The site on this KTSC domain-containing protein from Flavobacteriaceae poses a mixed chemical problem. Aromatic rings lie among lysines and arginines, whose long, greasy stems end in positive charges, beside a helix rich in polar groups. An antibody has to cover the nonpolar surface while leaving the charges and hydrogen-bonding groups with partners.

Target sequence: MEKYSNKRGNSPITYFQIENNRIIVQFKEGKSYTYSHLKAGRHHVEQMKTLARTGSGLCAYITQNVRFKYD

Starting antibody Fv: VH: QVQLVESGPALVKPTQTLTLTCSFSGFSLSDSGTGLSWIRQPPGKALEWLALINFNGDKQYSSSLKTRLTISKDTSKSQVVLTMTNMDPVDTATYYCAREDPIPGDDSGYFALWGRGTLVTVSS VL: QPVLTQPPSASGTPGQRVTISCSGSSSNIGSFDVSWYQQVPGTAPKLLIYGNSNRPSGVPDRFSGSKSATSASLAISGLQSEDEADYYCAALDFSVGIEIVFGGGTKLTVL

All structures and binding changes here come from computer prediction, with no laboratory measurement. Numbering is sequential along each chain. Antibody residues are marked heavy or light, and all others belong to the target.

## Candidate 1

Changing light isoleucine 98 to leucine, in CDR-L3, gives a much better predicted binder. Isoleucine rests against target Tyr33 and Arg67; leucine gives up Tyr33, stays against Arg67 and hydrogen-bonds to it through the backbone. Moving the side-chain branch away from the main chain may let the loop settle more comfortably. The edit is carried forward.

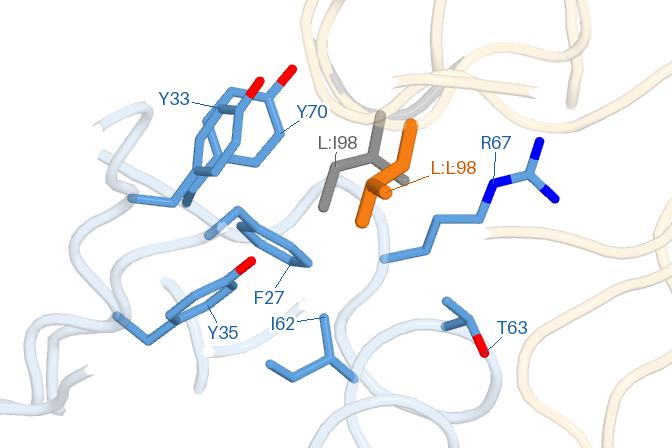
Light isoleucine 98 (old, gray) to leucine (new, orange), with target residues including Tyr33 and Arg67 in blue. Only one of the repeated predictions is pictured each time, with dashes for its possible hydrogen bonds; the text goes by what most predictions agree on, which may be fewer bonds.

## Candidate 2

Light phenylalanine 94 to threonine, with light leucine 98 to isoleucine, is predicted to be very harmful. In the best design so far, the phenylalanine ring lies against target Pro12, Phe27, Lys28 and Lys31. Threonine is probably too small to replace it, but the variant cannot be placed reliably, and undoing the leucine edit could itself explain the loss.

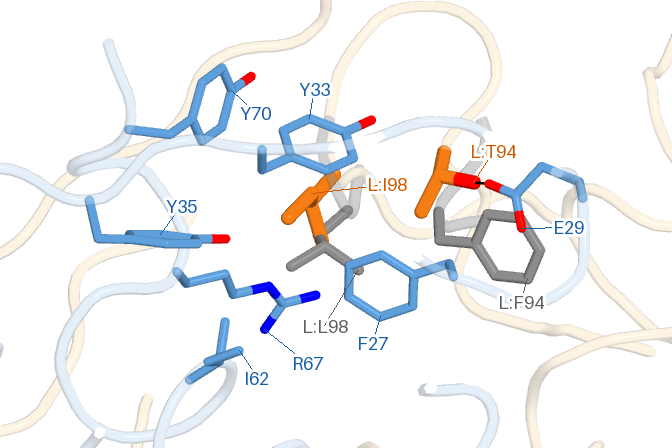
Light phenylalanine 94 to threonine and leucine 98 to isoleucine, with target Phe27, Tyr33 and Arg67.

## Candidate 3

Light leucine 92 to methionine and light isoleucine 100 to leucine make a poorer predicted binder. Methionine keeps the contact with target Thr63 and adds Arg67, while light position 100 only grazes Arg67 either way. These contacts do not explain the decline.

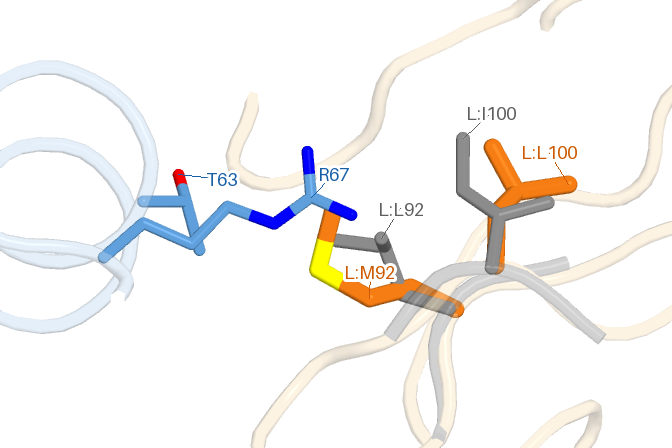
Light leucine 92 to methionine and isoleucine 100 to leucine, with target Thr63 and Arg67.

## Candidate 4

With heavy proline 102 to serine and light glycine 97 to tyrosine, the design is a far poorer predicted binder. The proline only brushes target Gln64, and the glycine backbone hydrogen-bonds to Tyr33. No dependable arrangement emerges after the edits. Proline restricts a backbone and glycine frees it, so either replacement could reshape its loop.

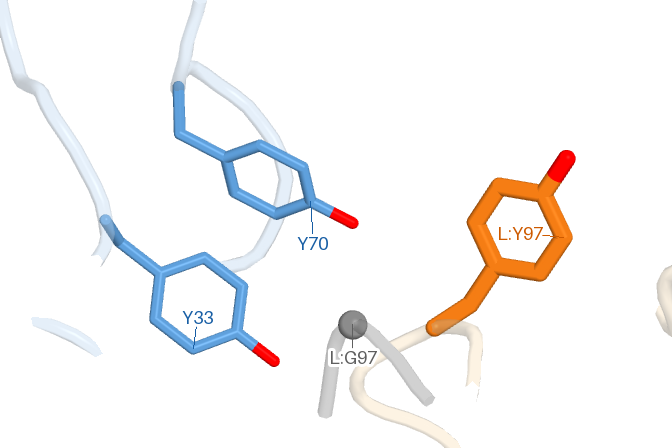
Light glycine 97 to tyrosine, with target Tyr33 and Tyr70.

## Candidate 5

Light leucine 98 to asparagine is predicted to be very harmful. Leucine lies along target Arg67, whereas the variant has no trustworthy placement. The side chains are similar in shape, which suggests that this position needs nonpolar character.

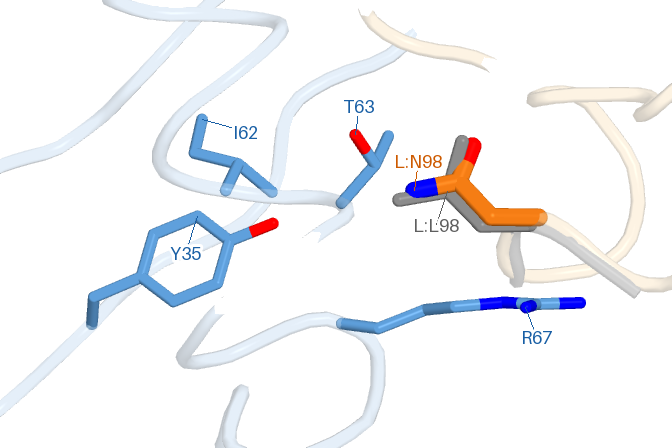
Light leucine 98 to asparagine, with target Ile62, Thr63 and Arg67.

## Candidate 6

Heavy aspartate 58 to glutamate, with light serine 26 to tyrosine, yields a much poorer predicted binder. The longer acid still touches target Lys69 but loses the salt bridge. Tyrosine trades serine's hydrogen bond to Glu29 for one to Lys28 and leans on Pro12 and Lys28, while light Gly30 and light Ser31 lose their bonds to that lysine. Either disturbance could be responsible.

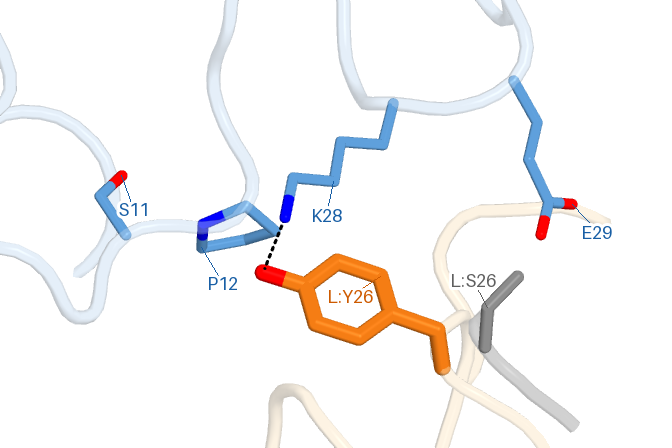
Light serine 26 to tyrosine, with target Pro12, Lys28 and Glu29.

## Candidate 7

On its own, light glycine 30 to tyrosine is predicted to be very harmful. The backbone hydrogen bond to target Lys28 gives way to a glancing contact, and light Ser31 also loses its bond to Lys28. CDR-L1 may need glycine's small size or flexibility to hold this lysine.

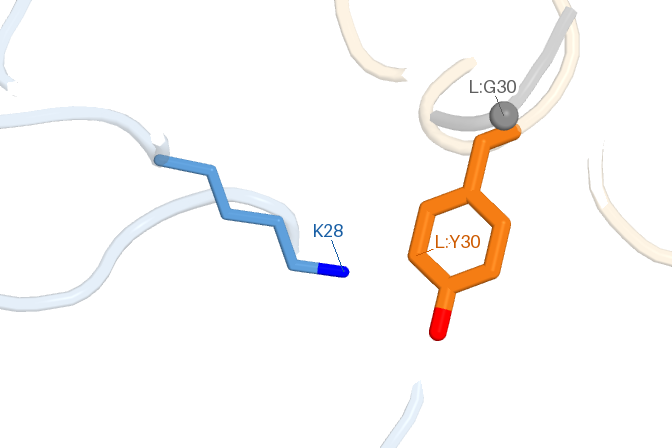
Light glycine 30 to tyrosine, with target Lys28.

## Candidate 8

Heavy glutamine 60 to arginine and light serine 95 to glycine produce a better predicted binder. Like glutamine, arginine lies against target Phe68 and hydrogen-bonds to Tyr70, and light position 95 still only skims Lys31 and Tyr33. Nearby, heavy Asp58 exchanges its Lys69 salt bridge for contact with Phe68 and a bond to its backbone. Neither edit can be credited alone, and both are kept.

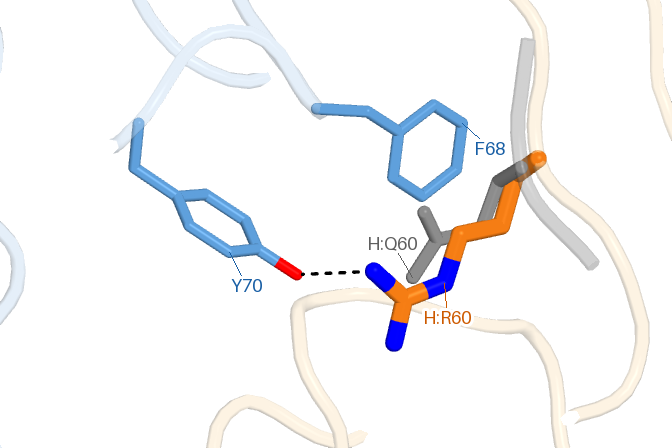
Heavy glutamine 60 to arginine, with target Phe68 and Tyr70.

## Candidate 9

Light aspartate 33 to serine, with light isoleucine 100 to methionine, is predicted to be helpful. Before and after, light position 33 has no lasting target contact and light position 100 only grazes Arg67. The benefit may be indirect: light Leu92 and light Leu98 gain contact with Thr63, and heavy Asp107 now hydrogen-bonds to the Ala60 backbone. Both edits join the best design so far.

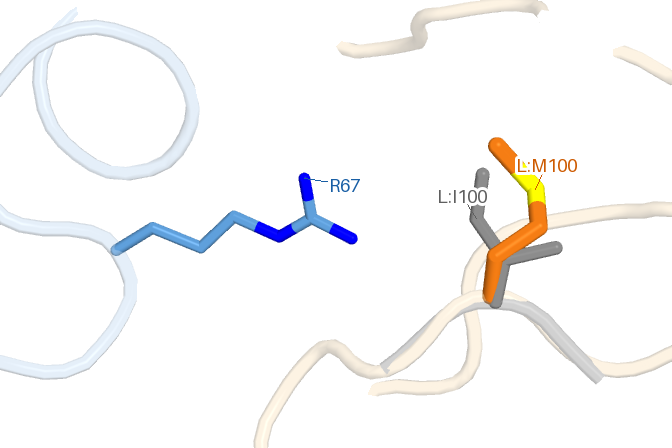
Light isoleucine 100 to methionine, with target Arg67.

## Candidate 10

Changing heavy arginine 60 to histidine and light phenylalanine 32 to tyrosine gives a much poorer predicted binder. The shorter histidine keeps target Phe68 but loses the hydrogen bond to Tyr70. The new tyrosine keeps Cys59 but loses Pro12, so both edits remove something that may matter.

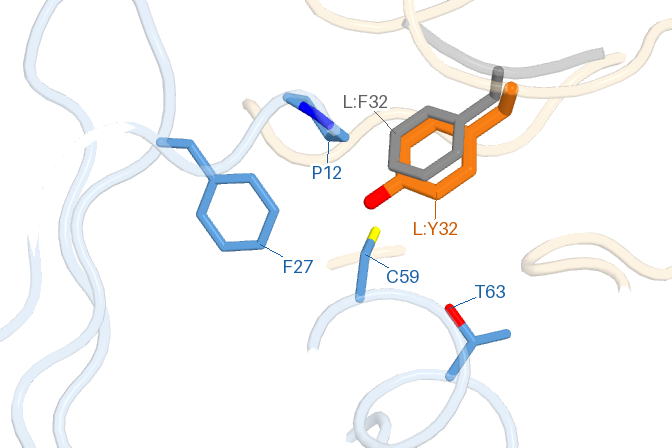
Light phenylalanine 32 to tyrosine, with target Pro12 and Cys59.

## Candidate 11

Together, heavy asparagine 56 to proline and heavy arginine 60 to phenylalanine are predicted to be very harmful. Proline loses asparagine's hydrogen bond to the target Asn65 backbone. Phenylalanine still meets Phe68 but cannot replace the bond to Tyr70. CDR-H2 appears to need polar partners as well as surface contact.

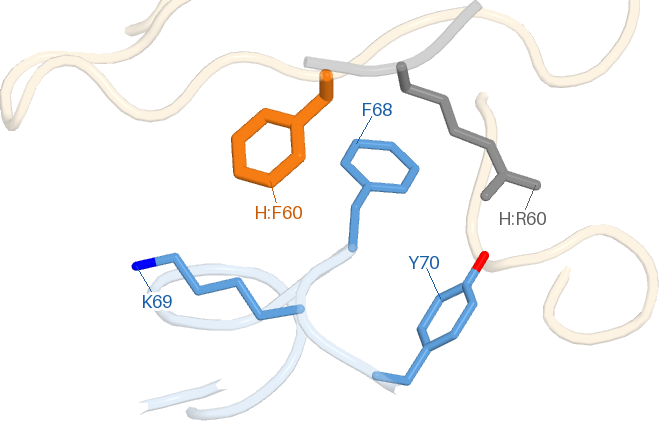
Heavy arginine 60 to phenylalanine, with target Phe68, Lys69 and Tyr70.

## Candidate 12

Light serine 26 to asparagine is predicted to be harmless. Asparagine preserves the hydrogen bond to target Glu29 and also rests against that residue. The added contact brings no clear gain, so serine stays.

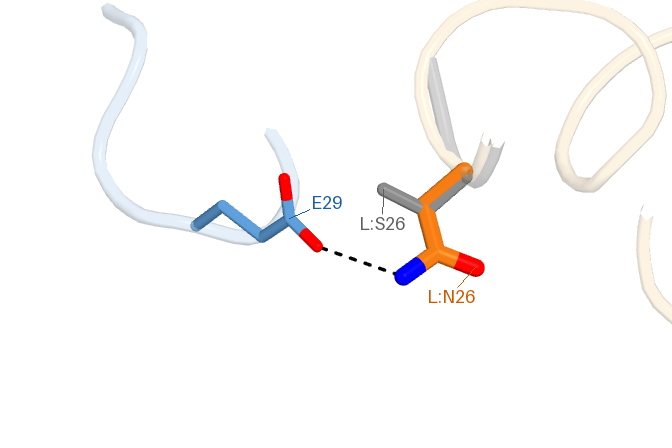
Light serine 26 to asparagine, with target Glu29.

## Candidate 13

Light leucine 92 to methionine and light glycine 97 to leucine make a far poorer predicted binder. Methionine again reaches target Arg67 as well as Thr63. The new leucine keeps the backbone bond to Tyr33 and presses against Tyr33 and Tyr70, but light Leu98 loses Thr63. Extra bulk may unsettle CDR-L3 even as it adds contacts.

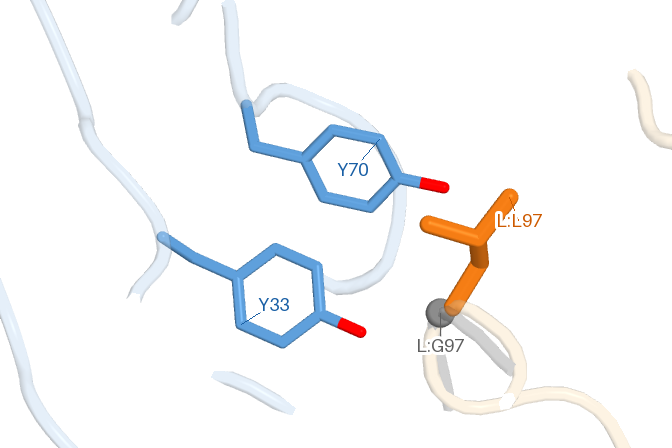
Light glycine 97 to leucine, with target Tyr33 and Tyr70.

## Candidate 14

With light serine 26 to leucine and light leucine 98 to phenylalanine, the design is a comparable predicted binder. The ring retains target Thr63 and Arg67 and extends to Phe27, Tyr33 and Ile62. Light Leu26 lies against Lys28 and Glu29 without serine's hydrogen bond, and light Ser31 loses its bond to Lys28. Gains and losses may cancel; neither edit is kept.

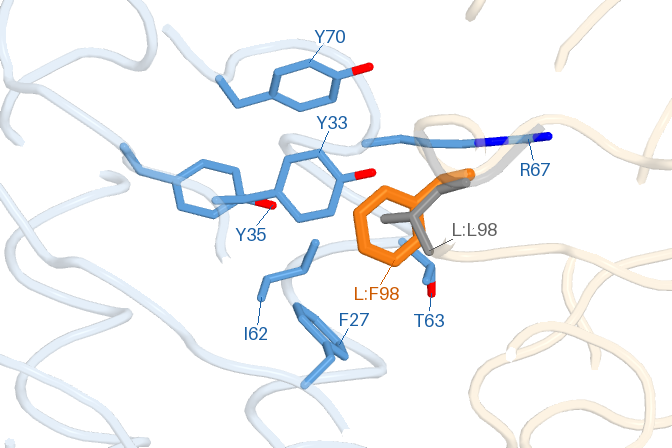
Light leucine 98 to phenylalanine, with target Phe27, Tyr33, Ile62, Thr63 and Arg67.

## Candidate 15

Heavy asparagine 56 to leucine, with light leucine 98 to isoleucine, is predicted to be very harmful. Heavy Leu56 touches target Asn65 but no longer bonds to its backbone. Isoleucine returns to Tyr33 and Arg67, losing Thr63 and the backbone bond to Arg67. This agrees with candidate 1, though the heavy edit may contribute.

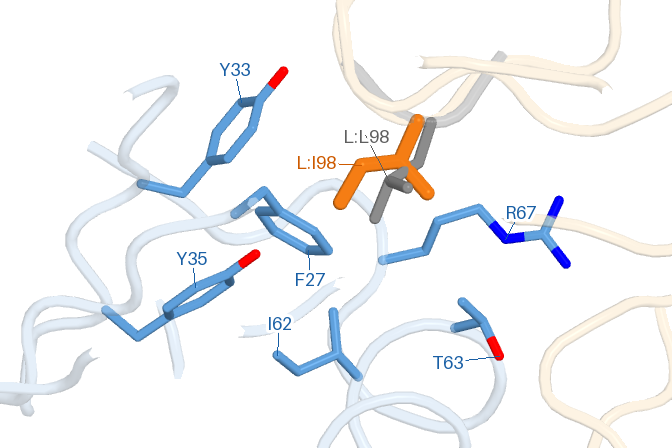
Light leucine 98 to isoleucine, with target Tyr33, Thr63 and Arg67.

## Candidate 16

Light leucine 92 to glutamine and light phenylalanine 94 to valine yield a much poorer predicted binder. Glutamine turns a nonpolar contact with target Thr63 into a hydrogen bond and reaches Arg67. Valine touches Phe27 and Tyr33 but loses Pro12, Lys28 and Lys31. The ring's lost reach is a plausible cause, although it is not tested alone.

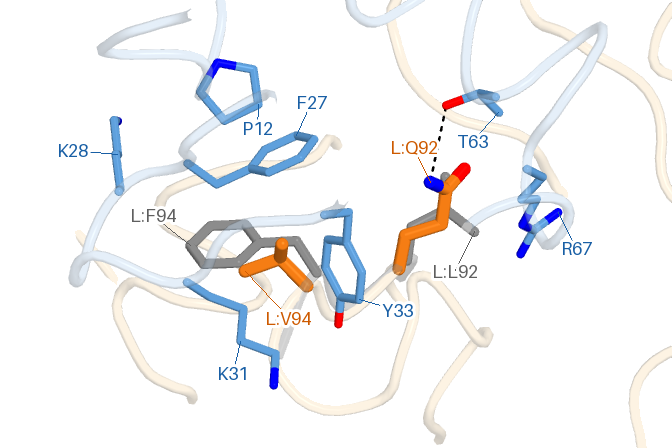
Light phenylalanine 94 to valine and leucine 92 to glutamine, with target Pro12, Phe27, Lys28, Lys31 and Thr63.

## Candidate 17

Heavy serine 32 to asparagine and heavy aspartate 58 to lysine are predicted to be very harmful as a pair. Asparagine loses serine's hydrogen bond to target Asn65. Aspartate has regained its Lys69 salt bridge in the best design so far; lysine instead lies against Phe68 and Lys69, probably bringing like charges together.

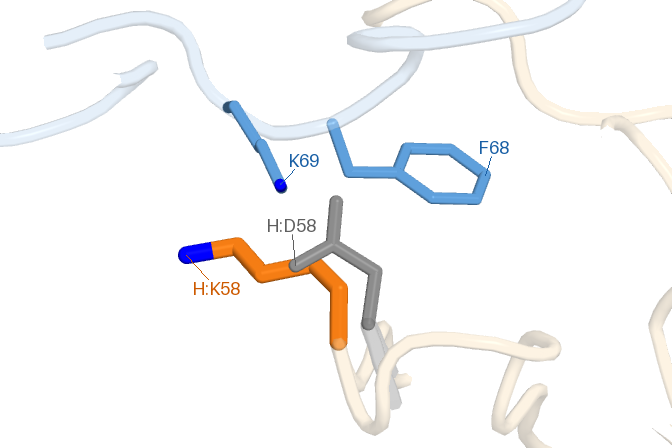
Heavy aspartate 58 to lysine, with target Phe68 and Lys69.

## Candidate 18

Changing heavy glutamate 100 to leucine and light serine 31 to asparagine gives a far poorer predicted binder. Glutamate forms a salt bridge with target Arg67, while serine touches Pro12 and hydrogen-bonds to Lys28. The variant's placement is too uncertain to read new contacts. Losing the charge pair is a reasonable suspect, but either edit could matter.

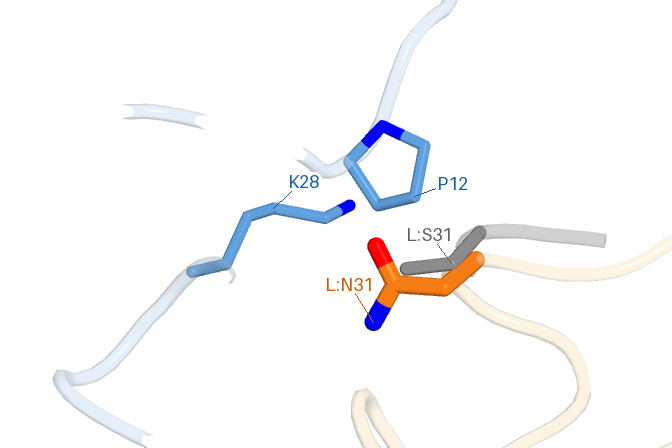
Light serine 31 to asparagine, overlaid on the earlier design's pose, with target Pro12 and Lys28.

## What this target wants

The best design overall is candidate 9, a much better predicted binder than the start, with a confidently modelled interface. It carries heavy glutamine 60 to arginine and, in the light chain, aspartate 33 to serine, serine 95 to glycine, isoleucine 98 to leucine and isoleucine 100 to methionine.

Final design: VH: QVQLVESGPALVKPTQTLTLTCSFSGFSLSDSGTGLSWIRQPPGKALEWLALINFNGDKRYSSSLKTRLTISKDTSKSQVVLTMTNMDPVDTATYYCAREDPIPGDDSGYFALWGRGTLVTVSS VL: QPVLTQPPSASGTPGQRVTISCSGSSSNIGSFSVSWYQQVPGTAPKLLIYGNSNRPSGVPDRFSGSKSATSASLAISGLQSEDEADYYCAALDFGVGLEMVFGGGTKLTVL

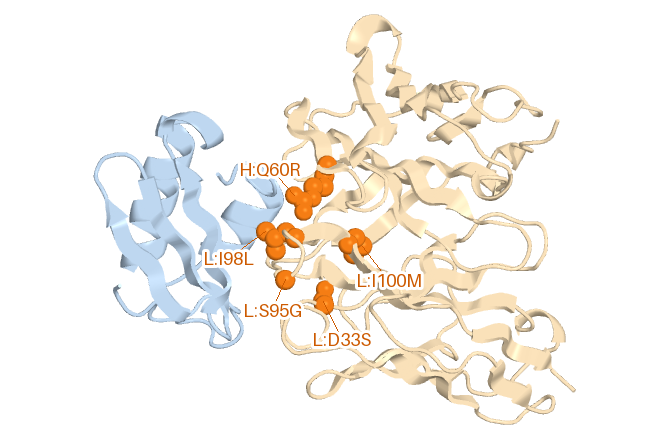
The final complex, with the target pale blue, the antibody pale orange and side chains that differ from the start as orange spheres.

The clearest lessons come from single edits. At light 98, beside target Arg67, the predictions favor nonpolar leucine over isoleucine or asparagine, and a paired edit suggests that phenylalanine also fits. They favor glycine at light 30, bonding to Lys28, while light 26 tolerates some change.

Paired edits support the rest less directly. The predictions favor phenylalanines at light 32 and 94 around target Pro12, leucine at light 92 against Thr63, and acids at heavy 58 and 100 facing Lys69 and Arg67. They also favor hydrogen-bonding side chains at heavy 32 and 56 for Asn65, and arginine at heavy 60 for Phe68 and Tyr70. They argue against putting bulk in place of the glycines at light 30 and 97, shrinking light Phe94, or giving up the heavy chain's polar partnerships for nonpolar contact.